# An antibody against an Actinoplanes anti-sigma regulatory factor

The surface our binder covers combines helices, bearing both charged and hydrophobic side chains, with a glycine-rich loop. It belongs to an anti-sigma regulatory factor (Ser/Thr protein kinase) from Actinoplanes. Every structure and outcome here is computed; none is measured.

Target sequence: MKPPRSAPPPAHAVELRRWSLTSGDDLHAMRSELTGELSDRRLGDGELGERMTLAATELASNALRHGLPPVQVQLLRTPEDLIIAVSDGDVTGVPQSDGDGGLVAGGRGLLIVGAVADDLCWHADGTVKYVWASFLG

Starting antibody Fv: VH: QVQLLESGAVLARPGTSVKISCKASGFTLTNYAMHWVKQRPGQGLEWIGGNNLDRGTTMYDPKFQGRVTITADTSTSTVFMELSSLRSEDTAVYYCARQGLLNMDYWGQGTLVTVSS VL: DIQMTQSPSSLSASVGDRVTITCKASQDVLFYLSWYQQKPEKAPKSLIYYVDFLADGVPSRFSGSGSGTDYTLTISSLQPEDFATYYCLQSGTPPWTFGGGTKVEIK

Predicted structure:
């Protein structure tokens, strides 16, 4: 499997919400709160809200298992799209998926996100690595 | 239209083998993992195993260790499950199912296997 | 293996009732929890996956909730066609394991 393409998150994106995660309990809370945030902004209807919730959950779970805490999850917006960006302190690795393409659930992260997002990218600066997914609105 | 059509009911003796087929139509077999699920009469569902043809991977529940083999023939769009060394507790309906994103989204009609002495 | 304890094993309810079925996992299944409906002599049908995503064609009276080890299927207003057995499934850790099922009967 190929890694996501390399690109920074759009500099003009506006942050709508942020979560800081250190544990699985934080992951469960973030998922519930994101669903509410999308609903409150009238983005949580139908397929788009499900795709974004799935992407955020899989990216955050992957970062908690394989990255360096703390993990940050951001909901971002541009005029063209919505973005889920997940960051952690492990700036040394290119994001990889270890999934088997559908048989073993826990390892499917980036494959699943690539299937539901319009674009999937990564970027590392000197202190932070982002993996981010965009959804055309 | 997605369909999974399983082979007909089988009456078998203990110690023998059975091979069940599951013919897929309406989708490309190699794009989806395929699963087999057992249901004894009046009982619940039990996952047997699954196969991802694109990756060449197969996984089985250890409870069926050494007795089950899942294979496929892409030229006929058919998945097979062979169960050997049959026992009376293998009397059950056997379903094939397609893996969607995170669910088994389409199922065959089930194949009744009866094992009797 | 992850044990999936489903309760109740059966229930009787009237059309229009709110029905709640629970499923408890022996360890965290990380949202890889789905629900299936099975009518007599029929194959199971996918209802809900990833805790609370409705499968295609499933009416909105069906909903899922939960996290960690505790999960719930809710039917907000039971209809005659909902008379069936319901199973949860964890697909987070192989082997994949079903709950024991909940048979919903109409009074």

H: and L: mark the antibody's heavy and light chains, each numbered sequentially; residues without a prefix are the target's. Each candidate is made from, and compared with, the best design so far, the incumbent.

## CDR-H2 at the loop

What does H:N52D do? This asparagine rests against L103 in the target's loop.

Prediction: The candidate ranks better and becomes the incumbent. Aspartate still touches L103, while L:W96 loses contact with it. The new negative charge may suit the loop, but the contacts do not explain the gain.

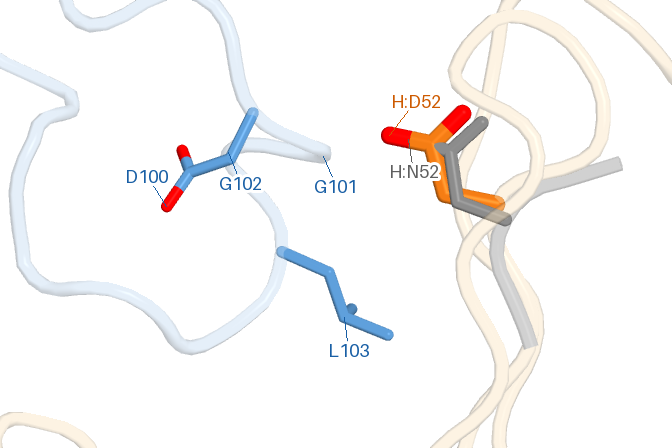
H:N52D beside D100, G101, G102 and L103, with the old side chain gray, the new one orange and target residues blue. These views use one predicted model apiece and draw its polar contacts as dashes; the discussion ignores those that don't recur across predictions.

## The light chain at the helices

How does L:Y50T fare? This CDR-L2 tyrosine lies against R31, L54 and T57, hydrogen-bonds to E58, and makes a backbone hydrogen bond with R31.

Prediction: Predicted binding is greatly reduced, and no reliable pose emerges. Threonine keeps a hydroxyl but probably lacks the reach to cover the helices and meet E58.

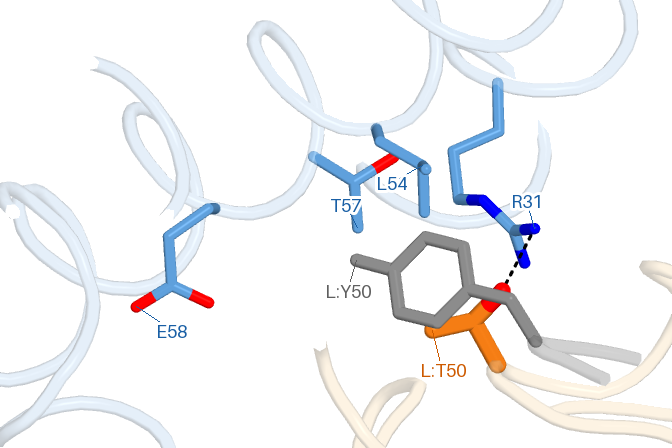
L:Y50T with R31, L54, T57 and E58.

What about L:Y32V, at a CDR-L1 tyrosine that also hydrogen-bonds to E58?

Prediction: It ranks far worse, with no trustworthy placement on the target. Valine has neither ring nor hydroxyl, so it presumably leaves E58 short of a partner.

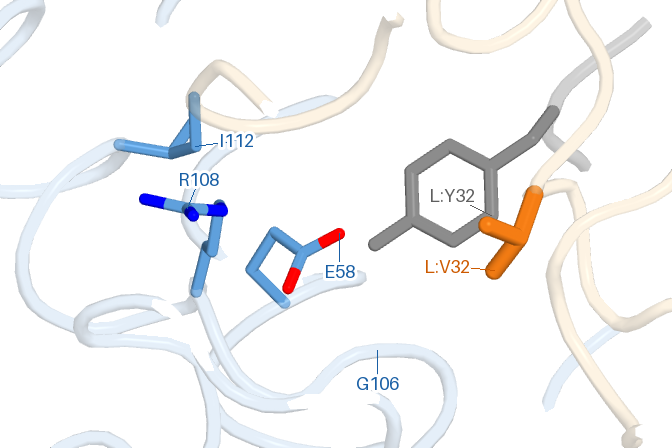
L:Y32V with E58, G106, R108 and I112.

## Helices and loop together

Can H:L29I, H:R55Y and L:Y50N work together? H:L29 has no lasting target contact, H:R55 touches G101 and L111, and L:Y50 spans R31, L54, T57 and E58.

Prediction: We expect a much weaker binder. H:I29 stays uninvolved, H:Y55 lies along G99 to G101, and L:N50 keeps only hydrogen bonds with R31. H:D52 gains a salt bridge to R108, and it and H:T57 bond to the loop's backbone, but H:L101 leaves L54. Lost helix coverage is a plausible cause, though the mutations cannot be separated here.

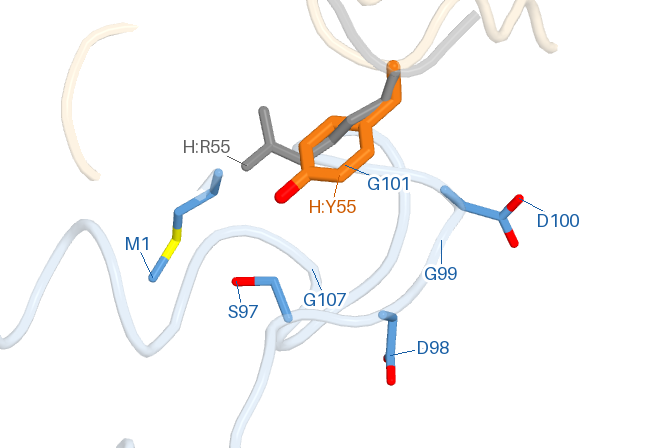
H:R55Y near G99, D100 and G101, with the old binder laid onto the new pose.

## CDR-L2 and CDR-L3

Does L:Y50A suit the place where tyrosine meets R31, L54, T57 and E58?

Prediction: The ranking is far worse, and the pose is uncertain. Alanine can still offer its backbone to R31, which suggests that the side chain is what matters.

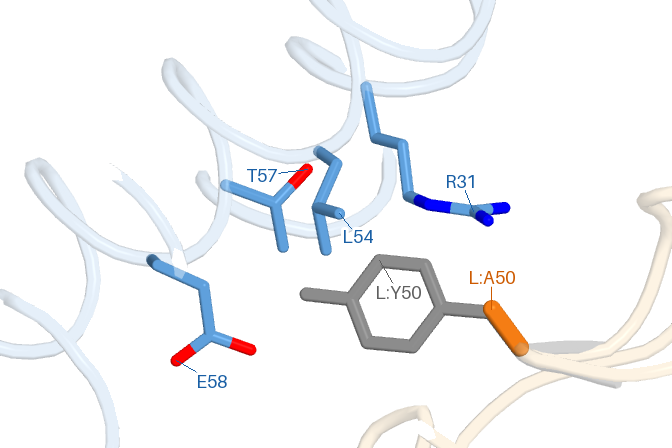
L:Y50A with R31, L54, T57 and E58, the variant laid onto the earlier design's pose.

What follows from L:F53H? In the incumbent, this CDR-L2 phenylalanine sits against E50, T53 and L54.

Prediction: Modelled binding falls sharply, without a dependable pose. Histidine's smaller, more polar ring is probably a poorer cover for L54 and the methyl of T53.

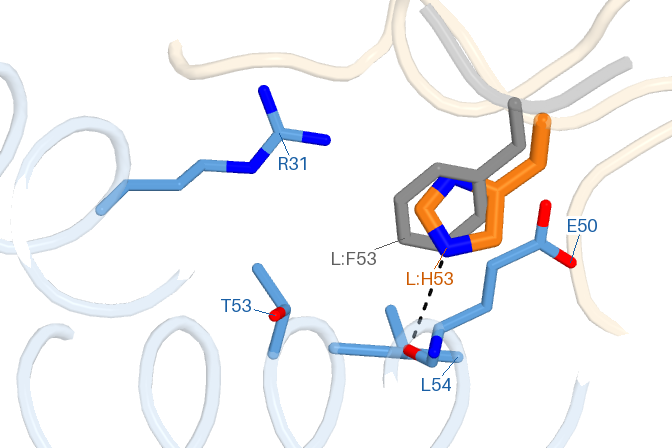
L:F53H with R31, E50, T53 and L54.

And L:G92K, at a CDR-L3 glycine with no persistent target contact?

Prediction: This ranks much worse. Lysine touches A105, and their backbones hydrogen-bond. H:L102 gains I112 and L:W96 bonds to the backbone of L103, while H:M59 loses V104. These mostly added contacts do not explain the drop; perhaps CDR-L3 needs glycine's flexibility.

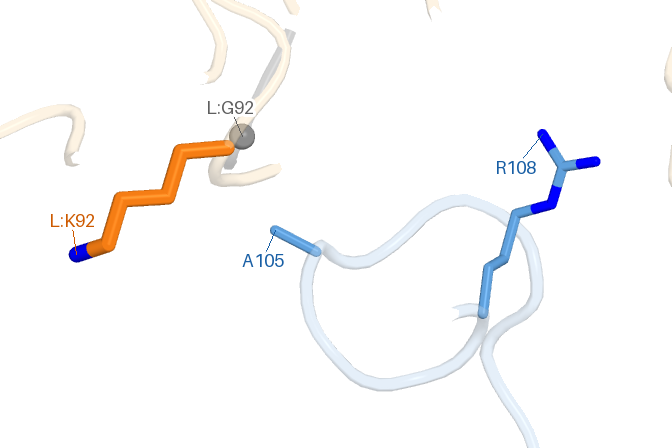
L:G92K with A105 and R108.

Where does L:F53K lead, replacing the ring that covers E50, T53 and L54?

Prediction: The candidate is expected to bind far more weakly and finds no reliable placement. Lysine could in principle pair with E50, but as with histidine, losing the broad nonpolar face seems to matter more.

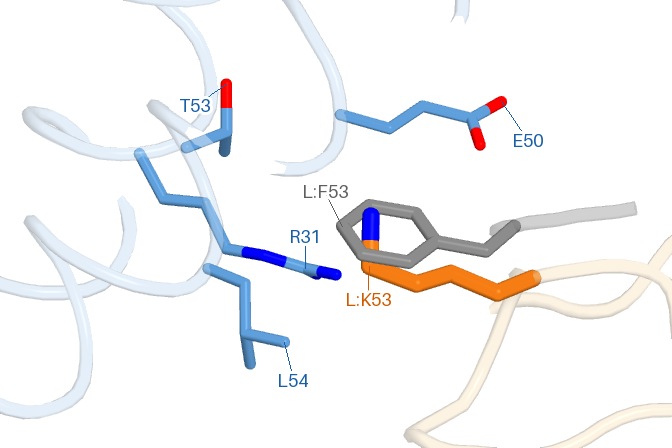
L:F53K with R31, E50, T53 and L54.

How about L:Y50R, at the tyrosine that lies on R31, L54 and T57 and bonds to E58?

Prediction: It ranks far below the incumbent, with its pose unresolved. Arginine is long and might complement E58, yet it lacks the aromatic ring and brings positive charge close to R31.

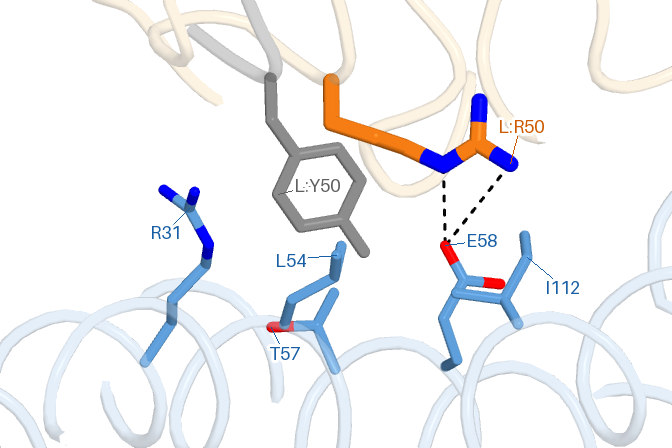
L:Y50R with R31, L54, T57, E58 and I112.

## Across the helices and the loop

What do H:R55Y, L:F31Y and L:Y50N do jointly? H:R55 touches G101 and L111; L:F31 covers L27, H28, R31 and T57; L:Y50 reaches from R31 to E58.

Prediction: Predicted binding is heavily reduced, and no pose can be trusted. Earlier results make L:Y50N the suspect, without isolating it.

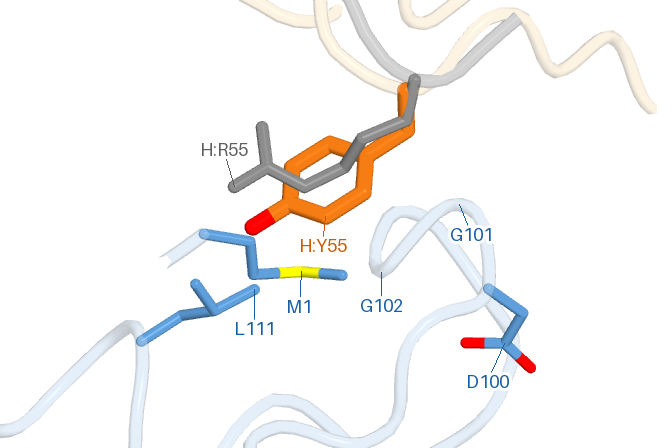
H:R55Y near D100, G101, G102 and L111, with the variant laid onto the earlier design's pose.

What do H:R55Y, L:L30E and L:F31Y do jointly? H:R55 meets G101 and L111, L:F31 meets L27, H28, R31 and T57, and L:L30 has no consistent partner.

Prediction: We expect a stronger binder, and all three mutations enter the incumbent. L:E30 forms a salt bridge with R65, H:Y55 adds G102 to its contacts, and L:Y31 keeps all but H28. Elsewhere, H:D52 bonds to the backbone of L103, H:L101 reaches V116, and L:Y32 meets I112. The charge pair and a flat ring on exposed glycine backbone are both plausible contributors, but neither is tested alone.

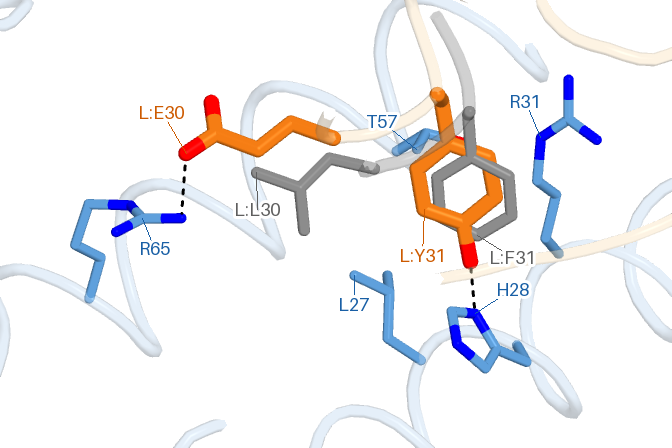
L:F31Y and L:L30E with L27, H28, R31, T57 and R65.

What does L:Y50N do alone in this incumbent, where tyrosine still contacts R31, L54, T57 and E58?

Prediction: It ranks far worse. Asparagine hydrogen-bonds with R31 but gives up L54, T57 and E58. H:T57 gains a bond to the backbone of D100, and H:L101 loses V116. This mutation alone could therefore account for the earlier combinations containing it, probably because polar bonds to R31 cannot replace the ring's coverage.

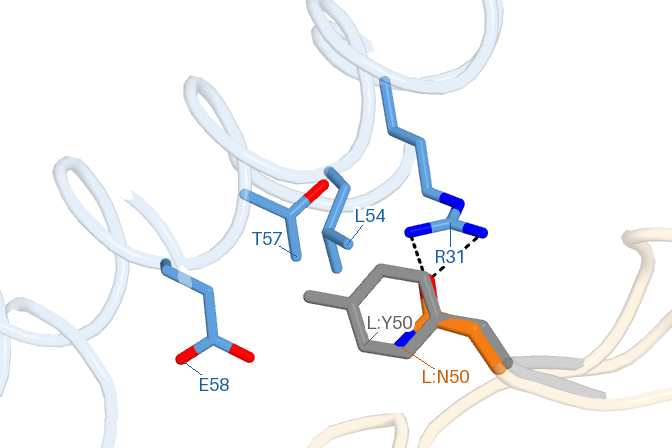
L:Y50N with R31, L54, T57 and E58.

## CDR-H2 and CDR-H3

How do H:D52I, H:Q99Y and H:L101F fare? H:D52 bonds to the backbone of L103, H:Q99 grazes L103, V104 and R108, and H:L101 rests on L54 and V116.

Prediction: Expected binding is greatly reduced, with no credible pose. Isoleucine's side chain cannot hydrogen-bond, and the larger rings may crowd CDR-H3. Any of the three could be responsible.

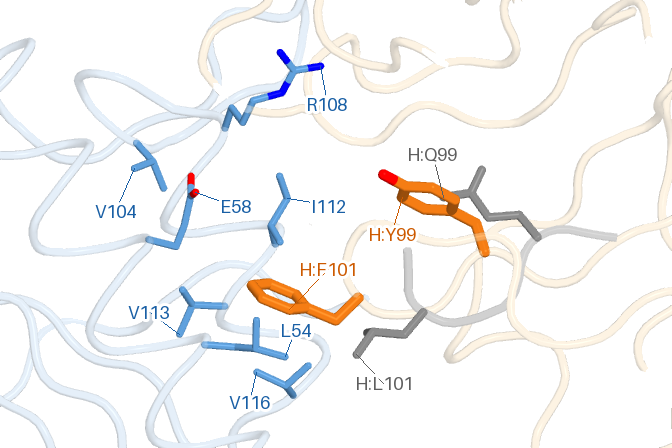
H:L101F and H:Q99Y with L54, E58, V104, R108, I112 and V116.

## CDR-L3 at the loop

What comes of L:P94T, at a proline that leans on A105?

Prediction: Predicted binding is improved, so the incumbent takes on this mutation. Threonine only brushes V104, while H:L101 gains I112. Removing proline's constraint may let the interface settle differently, though the local contacts offer little explanation.

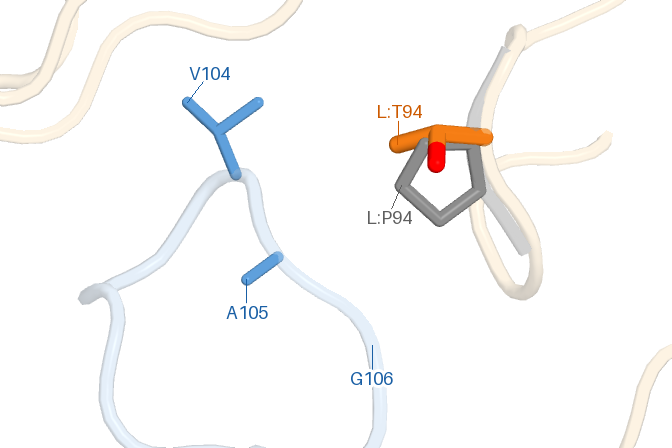
L:P94T with V104, A105 and G106.

## CDR-L2 and its flanks

What happens with L:Y49W, L:Y50N and L:A55E? Framework residue L:Y49 skims E50, L:Y50 contacts R31, L54, T57 and E58, and L:A55 has no regular target contact.

Prediction: The candidate ranks far worse. L:W49 reaches L54, L:E55 finds no steady partner, and L:N50 again holds only R31. H:D52 and H:M59 shift along the loop, H:Q99 bonds to the backbone of G102, and H:H35 and H:M59 lose V104. The neighboring tryptophan apparently cannot stand in for L:Y50.

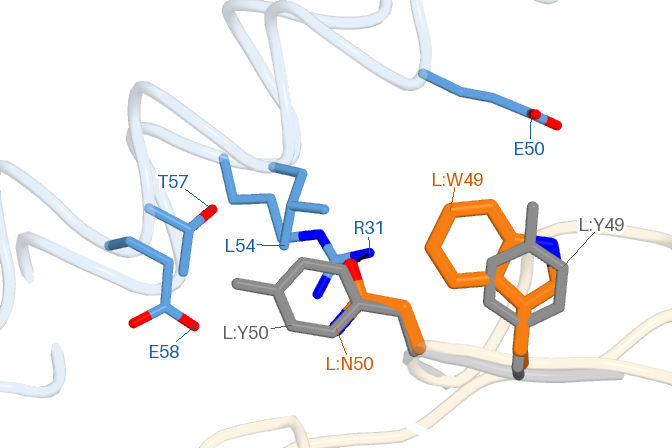
L:Y50N and L:Y49W with R31, E50, L54, T57 and E58.

## The whole interface

The best design carries H:N52D, H:R55Y, L:L30E, L:F31Y and L:P94T. It ranks far better than the start, and its interface is modelled with confidence.

Final sequence: VH: QVQLLESGAVLARPGTSVKISCKASGFTLTNYAMHWVKQRPGQGLEWIGGNDLDYGTTMYDPKFQGRVTITADTSTSTVFMELSSLRSEDTAVYYCARQGLLNMDYWGQGTLVTVSS VL: DIQMTQSPSSLSASVGDRVTITCKASQDVEYYLSWYQQKPEKAPKSLIYYVDFLADGVPSRFSGSGSGTDYTLTISSLQPEDFATYYCLQSGTTPWTFGGGTKVEIK

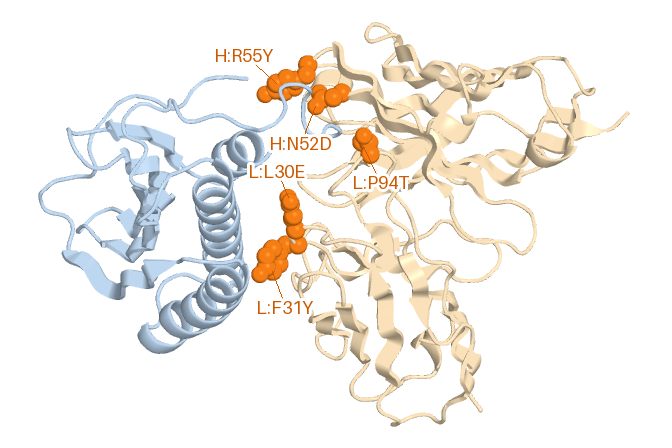
The final complex, with the target pale blue, the binder pale orange and side chains that differ from the start as orange spheres.

What does this target want? On the helices, the predictions favor aromatic side chains: tyrosines at L:50 and L:32 to bond with E58, phenylalanine at L:53 over T53 and L54, and a ring at L:31 against L27, R31 and T57. In the best model, acidic L:D52 and L:E30 pair with R31 and R65, while leucines H:L101 and H:L102 together cover L54, I112 and V116.

Along the loop, the predictions favor aspartate over asparagine at H:52 and threonine over proline at L:94. Polar H:D52, H:T57 and H:Q99 bond to the target's backbone, H:Y55 lies on its glycines, and H:H35, H:M59 and L:W96 surround V104.

The predictions argue against small or basic replacements for L:Y50, valine at L:32, histidine or lysine at L:53, lysine at L:92, and the combination of H:D52I, H:Q99Y and H:L101F. Extra hydrogen bonds to the loop never make up for the loss of L:Y50 in these models.